The target is a putative gamma-glutamylcyclotransferase from bacteria.

Target sequence: MNKLFVYGTLVPGRANEHWLKNIGGTFTPATLYGVLIADGWGAAQGYPAILPCEPDSGVGEAVAGVVFASDELPAHWRALDDFEGEGYERIKVRVRLDDGTLDEAWVYALRVDDERRAKLLAGELD

Starting nanobody, numbered sequentially along the chain: QVQLVESGGGSVQAGGSLRLSCAASGRTDSIVANAWFRQAPGKERENVAVISKSGGYTYYAESVKGRFTISRDNAKNTVYLQMNSLKPEDTAVYYCAAYSLVILDDGLQYLKTYWGQGTQVTVSS

Backbone model:
């Protein structure tokens, strides 16, 4: 699967957009439902993160982003993984496109422990 | 699959106490966190409290902080909400939720939420 959902600094128009533009591919608007980490912890370090969940979970929000699709992604996964660092993991998620269809993509999600997961589900900011 | 059964609701006078229970059965090992929500007539469902799987982290909505206590007994697969100093504003249907981490064979990953049926709490003046 050669698709990556991005919503942080890799989004077109953001500080690191050139990484994905240089790979070459297409950007399609999409949403991923989940809980977004507060800016005081992950955003200040350039590590926006999301905990994917179902819309009927009583928490979370639709997070707007883009799906980057490219047949060249396999050659770049190692560099992207290094950029995101060991605190993140690439997980497969379901996203919703603007036409209402569902698609699957990779996303970089923050590795979370028991306490951090519960904080995210509570909607607490760090 | 996870099934949740709430109990302990009822009617009390203001200032009284109730203890809600949420018993889980099925694939309970996949549960990574639990919560209580409530919905009053004409209002949206709101989070009341959250507890981590270990019990080491708890959260309370400001409206219940200091009056409600969430706890868990992992040997019984049960989560509790101790509600003290109840007010008429606490009148609502209370729902427990369990969050399970799902990872499918193709690697698709998400939290799945299971809900109980709800239990009515009525606090009279």
């Amino acid at each position: 699967m050669n698709k990556l959902f991005v919503y942080g600094t890799l989004v077109p128009g953001r500080a690191n957009e050139h990484w994905l533009k240089n790979i070459g591919g297409t950007f399609t608007p999409a949403t991923l439902y989940g809980v977004l980490i507060a800016d005081g912890w992950g955003a200040a370090q350039g590590y926006p993160a999301i905990l994917p969940c179902e819309p009927d979970s009583g928490v979370g929000e639709a997070v707007a982003g883009v799906v980057f699709a490219s047949d060249e992604l396999p050659a770049h996964w190692r560099a992207l993984d290094d950029f995101e660092g060991e605190g993140y993991e690439r997980i497969k998620v379901r996203v919703r496109l603007d036409d209402g269809t569902l698609d699957e993509a990779w996303v970089y999600a923050l590795r979370v422990d028991d306490e951090r997961r519960a904080k995210l589900l509570a909607g607490e900011l760090d | 699959q996870v099934q949740l059964v709430e109990s302990g609701g009822g009617s009390v006078q203001a200032g009284g106490s109730l203890r809600l229970s949420c018993a889980a059965s099925g694939r309970t090992d996949s549960i990574v966190a639990n919560a209580w929500f409530r919905q009053a007539p004409g209002k949206e469902r709101e989070n009341v409290a959250v507890i981590s799987k270990s019990g080491g982290y708890t959260y309370y909505a400001e409206s219940v902080k200091g009056r409600f206590t969430i706890s868990r007994d992992n040997a019984k697969n049960t989560v509790y909400l101790q509600m003290n100093s109840l007010k008429p504003e606490d009148t609502a249907v209370y729902y427990c939720a369990a969050y399970s981490l799902v990872i499918l064979d193709d690697g698709l990953q998400y939290l799945k939420t299971y809900w109980g049926q709800g239990t009515q709490v009525t606090v009279s003046s």

All structures and binding effects described here come from prediction rather than measurement.

## Variant 1: positions 32 and 52

The starting nanobody, the first reference, receives valine 32 to leucine in CDR1 and serine 52 to isoleucine in CDR2. Val32 rests against target Arg117, while Ser52 only grazes target Asp114 and Ala118. This variant is predicted to bind more strongly, and it becomes the reference.

Leu32 now packs against target Leu51, Ala118 and Leu121, and Ile52 against target Ala118 and Lys119. The pose shifts: binder Lys53 and Ser54 lose their hydrogen bonds to target Asp114, Ser54 bonds to target Glu115 instead, and binder Asn47 and Val50 reach target Leu125. Added nonpolar contact along the target helix probably outweighs the lost bonds, though neither mutation can be credited alone.

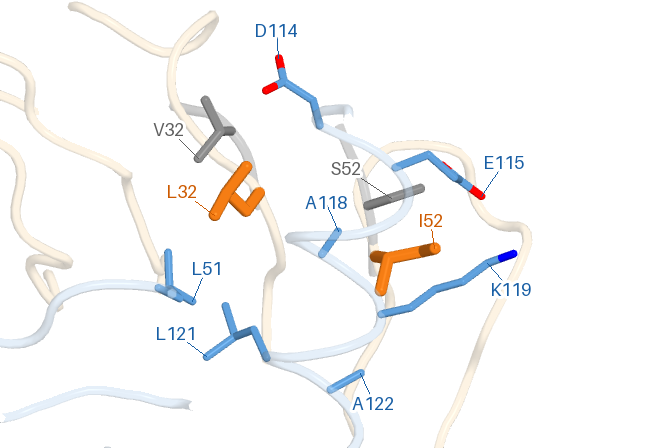
Valine 32 to leucine and serine 52 to isoleucine near target Leu51, Ala118, Lys119 and Leu121, with old side chains gray, new ones orange and target residues blue. The close-ups each come from a single predicted structure, whose polar contacts are dashed; a bond that most other predictions lack is treated as absent in the text.

## Variant 2: positions 52 and 111

Isoleucine 52 to asparagine is paired with leucine 111 to tyrosine in CDR3. Ile52 contacts target Ala118 and Lys119. Leu111 sits among target Leu51, Cys53, Val59 and Leu121, its backbone hydrogen-bonded to that of target Pro52. In the model, the pair makes the binder far less sticky, and no reliable pose emerges. Lost nonpolar contact at 52 or crowding at 111 could be responsible.

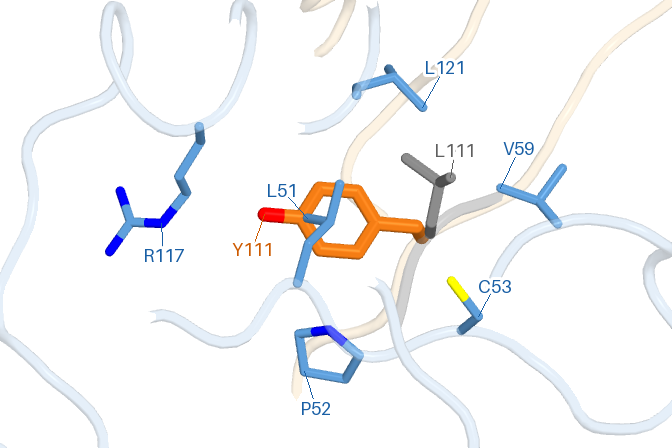
Leucine 111 to tyrosine, laid onto the reference pose, near target Leu51, Cys53, Val59 and Leu121.

## Variant 3: positions 59 and 111

Tyrosine 59 to leucine in CDR2 accompanies leucine 111 to tyrosine. Tyr59 lies against target Asp126, and Leu111 occupies the nonpolar patch around target Leu51. With these mutations, predicted binding appears greatly diminished, and the placement is uncertain. In the reference, binder Leu32 also touches target Leu51 and Leu121, so it may leave little room for a ring at 111.

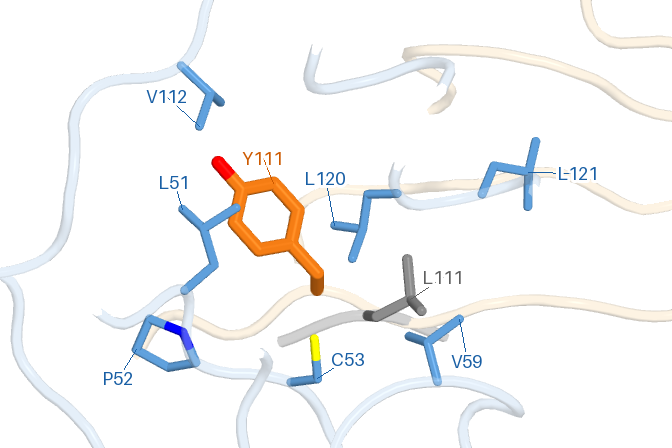
Leucine 111 to tyrosine near target Leu51, Pro52, Val59 and Leu121.

## Variant 4: positions 32 and 59

Here the mutations are leucine 32 to valine and tyrosine 59 to leucine. Leu32 touches target Leu51, Ala118 and Leu121, and Tyr59 touches target Asp126. The variant is expected to bind much more weakly than the reference. The model cannot place it with confidence, perhaps because both side chains shrink and nothing fills the vacated space.

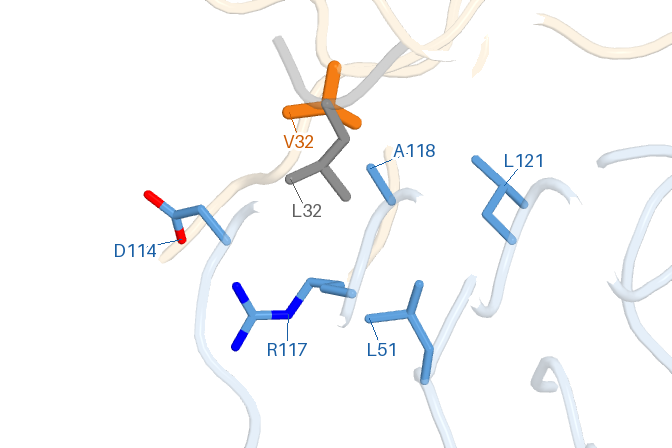
Leucine 32 to valine near target Leu51, Arg117, Ala118 and Leu121.

## Variant 5: positions 57, 99 and 110

This variant combines tyrosine 57 to proline in CDR2 with tyrosine 99 to glycine and tyrosine 110 to asparagine in CDR3. Tyr57 has no consistent partner, Tyr99 packs against target Leu121 and Leu125, and Tyr110 against target Glu54. Together they leave the modelled binder far less sticky, with no dependable pose. Besides removing aromatic surface, the mutations may disturb the loops, since proline restricts a backbone and glycine loosens it.

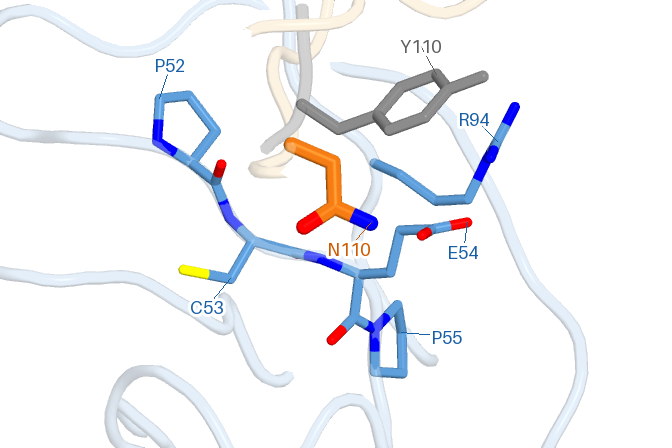
Tyrosine 110 to asparagine, laid onto the reference pose, near target Cys53, Glu54 and Pro55.

## Variant 6: positions 108 and 109

CDR3 receives leucine 108 to alanine and glutamine 109 to glutamate. Leu108 covers target Lys92, Val93, Arg94 and Glu104. Gln109 touches target Ile91 and pairs its backbone with that of target Lys92. In their presence, computed binding falls sharply and the pose is unresolved. Alanine probably covers too little of the target strand, while glutamate adds a charge beside a nonpolar residue.

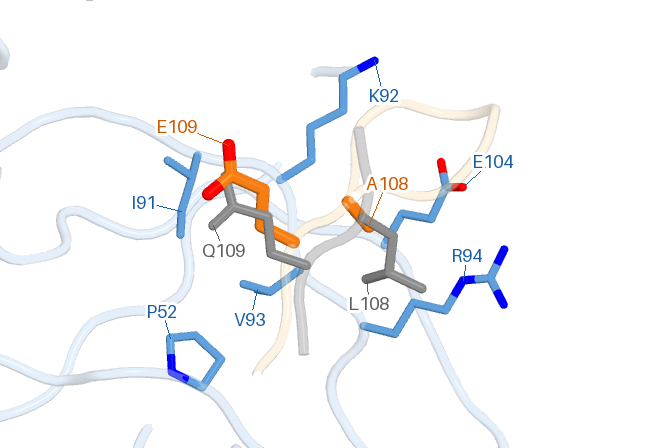
Leucine 108 to alanine and glutamine 109 to glutamate near target Ile91, Lys92, Val93 and Arg94.

## Variant 7: positions 99 and 110

Tyrosine 99 to valine is joined by tyrosine 110 to lysine. The former ring meets target Leu121 and Leu125, the latter target Glu54. Much weaker binding than the reference is predicted, without a trustworthy pose. Lysine could in principle pair with the glutamate, but any such benefit seems too small to replace the packing of the rings.

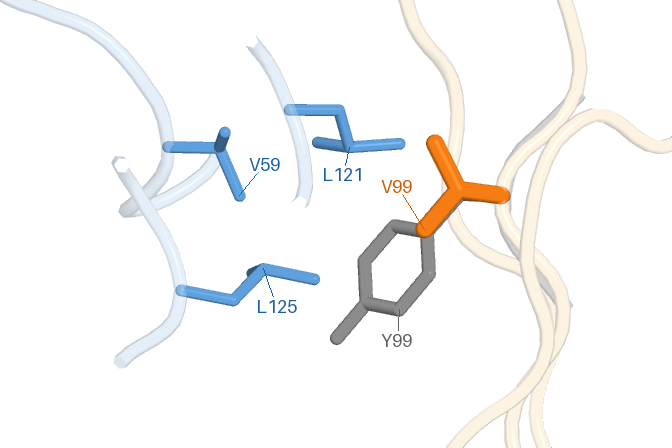
Tyrosine 99 to valine, laid onto the reference pose, near target Val59, Leu121 and Leu125.

## Variant 8: positions 59 and 101

The mutations are tyrosine 59 to glutamine and, in CDR3, leucine 101 to methionine. Tyr59 contacts target Asp126, and Leu101 just brushes target Leu51 and Arg117. In the model, they make the binder about as sticky as before, and the reference is kept.

Met101 settles against both of those target residues, whereas Gln59 only skims target Ala122 and Gly123. Binder Tyr99 gains a hydrogen bond to the backbone of target Ser57, but binder Asn47 loses its bond to target Leu125. The gains and losses plausibly cancel.

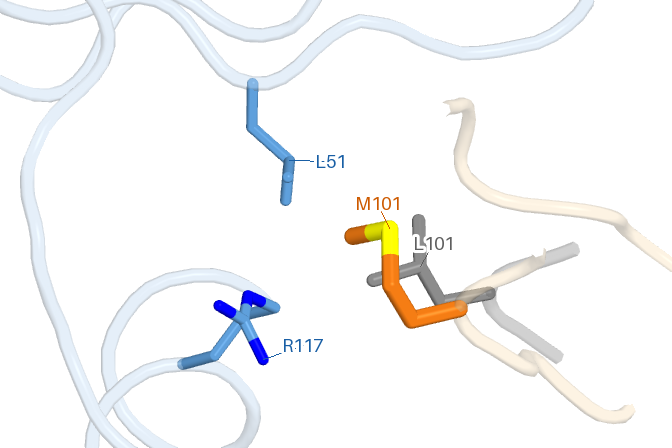
Leucine 101 to methionine near target Leu51 and Arg117.

## Variant 9: positions 108 and 110

Leucine 108 to threonine comes with tyrosine 110 to glycine. Leu108 lies across target Lys92, Val93, Arg94 and Glu104, and Tyr110 against target Glu54. With this pair, predicted binding appears greatly reduced, and no clear docking position is found. Both replacements are smaller, so CDR3 probably loses surface on either side of the backbone pairing made by binder Gln109.

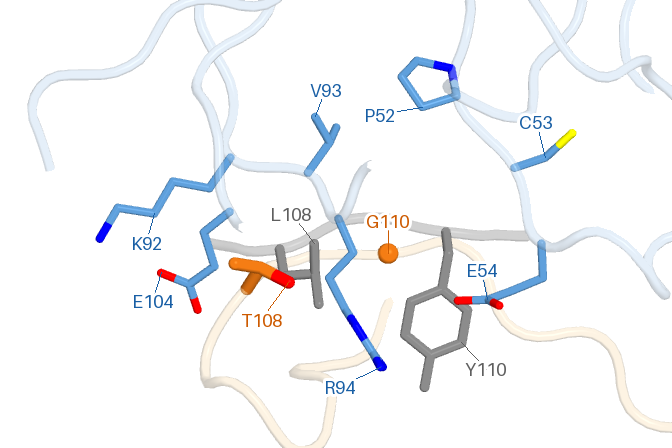
Leucine 108 to threonine and tyrosine 110 to glycine near target Glu54, Lys92, Val93 and Arg94.

## Variant 10: positions 57, 108 and 111

This variant carries tyrosine 57 to leucine, leucine 108 to phenylalanine and leucine 111 to arginine. Tyr57 makes no lasting contact, Leu108 rests on the target strand around Val93, and Leu111 sits among target Leu51, Cys53, Val59 and Leu121. The variant is expected to bind far more weakly, and its pose is uncertain. Burying arginine's charge in a nonpolar patch is a likely cost, although the other mutations may contribute.

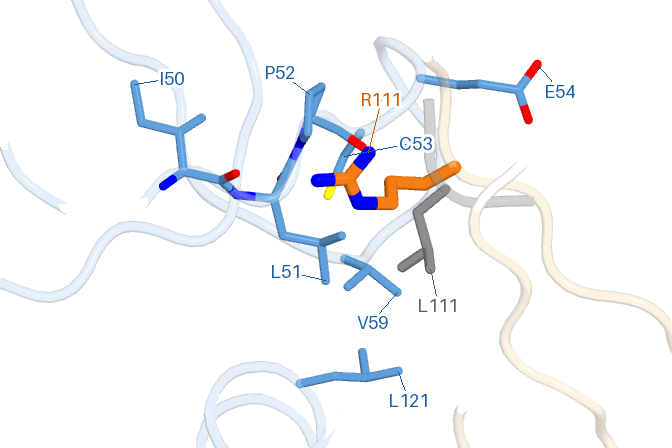
Leucine 111 to arginine, laid onto the reference pose, near target Leu51, Cys53, Val59 and Leu121.

## Variant 11: positions 106, 107 and 109

CDR3 takes aspartate 106 to serine, glycine 107 to aspartate and glutamine 109 to arginine. Asp106 makes a backbone hydrogen bond to target Lys92 but lies near the like-charged target Glu104. Gly107 grazes target Lys92, and Gln109 pairs with its backbone while touching target Ile91. The set leaves the modelled binder much less sticky, with no convincing pose. Glycine may allow a turn needed for these backbone bonds, and arginine may be repelled by target Lys92.

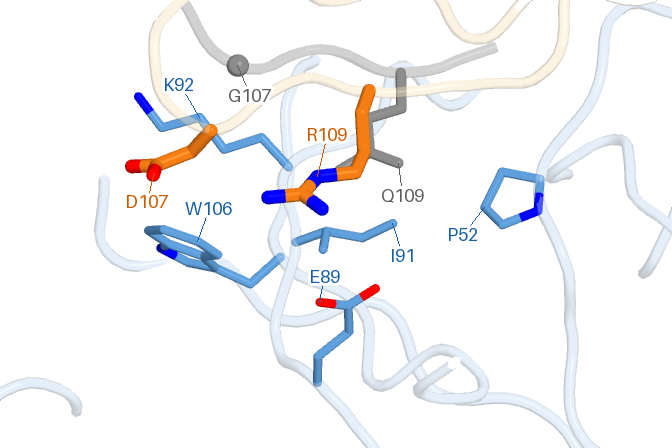
Glycine 107 to aspartate and glutamine 109 to arginine near target Glu89, Ile91 and Lys92.

## Variant 12: positions 50, 99 and 110

Valine 50 to alanine in CDR2 is combined with tyrosine 99 to leucine and tyrosine 110 to lysine. Val50 touches target Ala122 and Leu125, Tyr99 target Leu121 and Leu125, and Tyr110 target Glu54. With these mutations, computed binding drops steeply and the placement is unreliable. Leucine preserves nonpolar character at 99, but shrinking positions 50 and 99 together may leave the end of the target helix poorly covered.

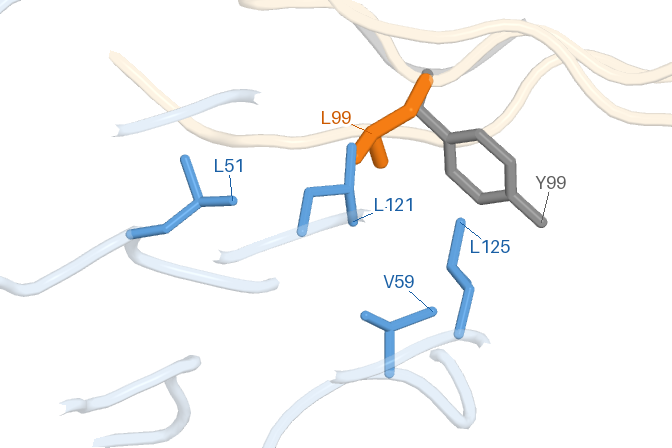
Tyrosine 99 to leucine, laid onto the reference pose, near target Val59, Leu121 and Leu125.

## Variant 13: positions 32, 57 and 59

The mutations are leucine 32 to tyrosine, tyrosine 57 to histidine and tyrosine 59 to glutamate. Leu32 packs against target Leu51, Ala118 and Leu121, Tyr57 has no regular partner, and Tyr59 meets target Asp126. The variant is expected to bind far more weakly, and no pose is well supported. A ring may not fit at 32, and glutamate at 59 would face a like charge.

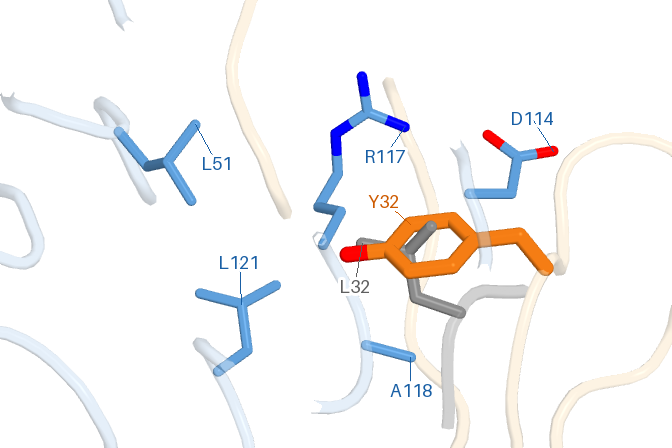
Leucine 32 to tyrosine near target Leu51, Arg117, Ala118 and Leu121.

## Variant 14: positions 52 and 57

CDR2 receives isoleucine 52 to tyrosine and tyrosine 57 to glutamine. Ile52 lies against target Ala118 and Lys119, while Tyr57 has no stable contact. In the model, these make the binder far less sticky and leave its position in doubt. Tyrosine may be too bulky so close to the helix; the contacts offer no explanation for an effect at 57.

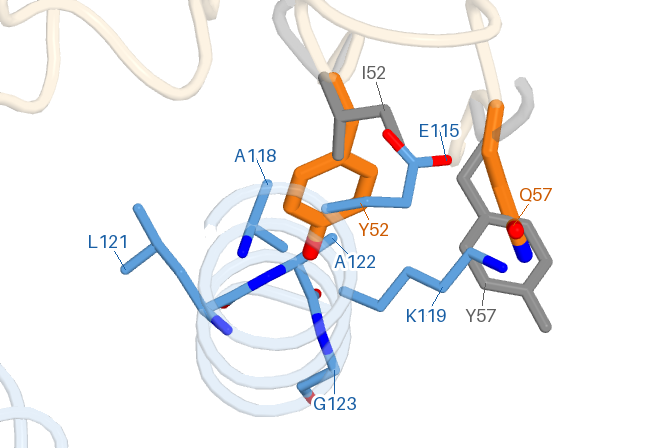
Isoleucine 52 to tyrosine and tyrosine 57 to glutamine, laid onto the reference pose, near target Glu115, Ala118 and Lys119.

## Variant 15: positions 50, 57 and 106

This variant combines valine 50 to leucine, tyrosine 57 to asparagine and aspartate 106 to lysine. Val50 contacts target Ala122 and Leu125, Tyr57 holds no steady contact, and Asp106 bonds through its backbone to target Lys92, close to target Glu104. In their presence, predicted binding appears much diminished, with no credible pose. Lysine might relieve repulsion from target Glu104 only to meet it from target Lys92, and leucine may crowd the helix.

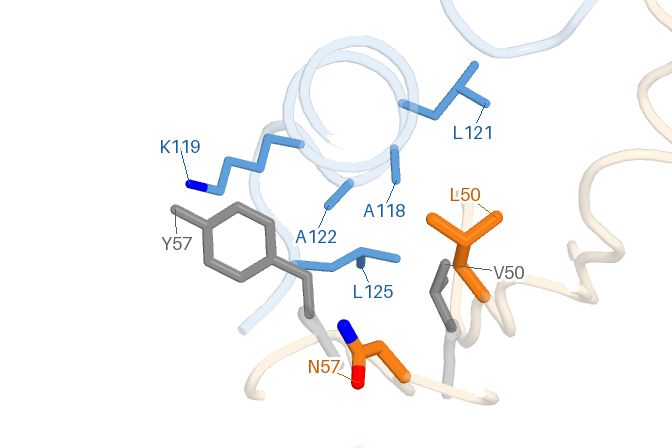
Valine 50 to leucine and tyrosine 57 to asparagine near target Ala118, Ala122 and Leu125.

## Variant 16: positions 32, 59 and 111

Leucine 32 to valine, tyrosine 59 to leucine and leucine 111 to tyrosine are made together. Leu32 and Leu111 both touch target Leu51 and Leu121, and Tyr59 touches target Asp126. This variant is predicted to bind more strongly, and it becomes the reference.

The pose shifts. Tyr111 packs against target Leu51, Arg117 and Leu121, hydrogen-bonds to target Arg117, and pairs its backbone with target Glu54 as well as Pro52. Val32 rests on target Arg117, and Leu59 meets target Lys119 and Leu125. Binder Ala33 now touches target Ala118, and binder Asn47 moves its hydrogen bond to the backbone of target Ala122.

Variant 3 differs only in keeping Leu32, and variant 4 only in keeping Leu111, yet both are predicted to bind far worse. With Leu59 present, Val32 and Tyr111 therefore depend on each other. The smaller valine probably makes room for the ring, which in turn fills the space it leaves.

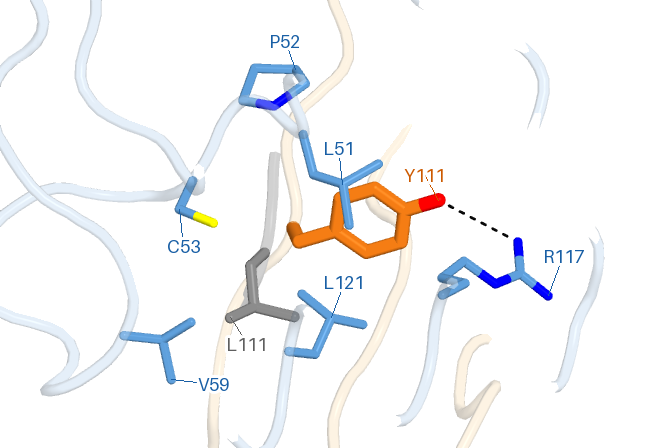
Leucine 111 to tyrosine near target Leu51, Pro52, Arg117 and Leu121.

## Variant 17: positions 32, 33 and 52

The new reference receives valine 32 to leucine, alanine 33 to aspartate and isoleucine 52 to threonine. These residues touch target Arg117, Ala118 and Asp114, respectively. In the model, the mutations make the binder far less sticky, so the reference stands.

Leu32 and Thr52 keep the same partners, while Asp33 leaves target Ala118 and forms a salt bridge with target Arg117. Binder Asn47 loses its hydrogen bond to target Ala122 and its contact with target Leu125. The salt bridge apparently cannot offset these losses, and Leu32 may again compete with Tyr111 for space.

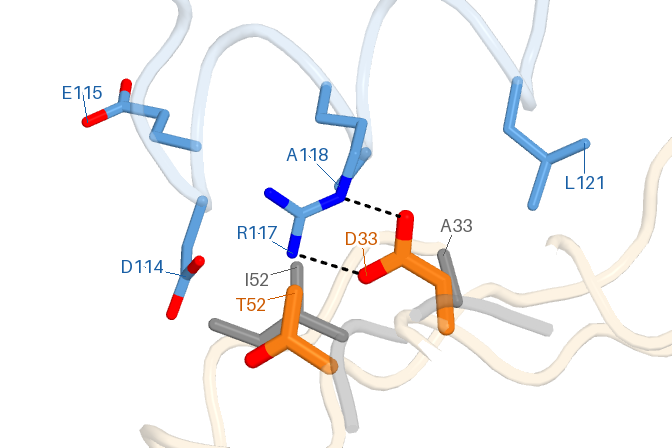
Alanine 33 to aspartate and isoleucine 52 to threonine near target Asp114, Arg117 and Ala118.

## The final design and what the target wants

Variant 16 is the best design, with a confidently modelled interface and much stronger predicted binding than the starting nanobody. Position 32 has returned to valine, so the net mutations are serine 52 to isoleucine, tyrosine 59 to leucine and leucine 111 to tyrosine.

Final sequence: QVQLVESGGGSVQAGGSLRLSCAASGRTDSIVANAWFRQAPGKERENVAVIIKSGGYTLYAESVKGRFTISRDNAKNTVYLQMNSLKPEDTAVYYCAAYSLVILDDGLQYYKTYWGQGTQVTVSS

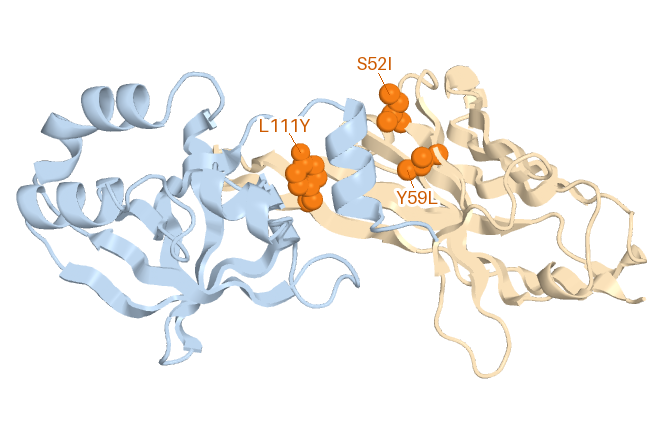
The whole final complex, with the target pale blue, the binder pale orange and the side chains that differ from the start as orange spheres.

The predictions favor a CDR3 that lies along the target through backbone hydrogen bonds, from binder Asp106 and Gln109 to target Lys92 and from binder Tyr111 to target Pro52 and Glu54. Around these bonds, they favor leucine at 108 over the target strand, tyrosine at 110 beside target Glu54, and tyrosine at 99 against target Leu121. Binder Lys112, never varied, adds a salt bridge to target Glu54.

For the patch around target Leu51 and Leu121, the preferred arrangement is tyrosine at binder position 111 with compact valine at 32. Along the target helix and the tail that follows it, the predictions favor small or medium nonpolar side chains: binder Ala33, Val50, Ile52 and Leu59.

They disfavor large residues at both 32 and 111, loss of the rings at 99 and 110, a smaller residue at 108, and new charges in place of close packing. Because every variant carries several mutations, these preferences apply to combinations, and a mutation disfavored in one setting can be favored once its neighbor changes.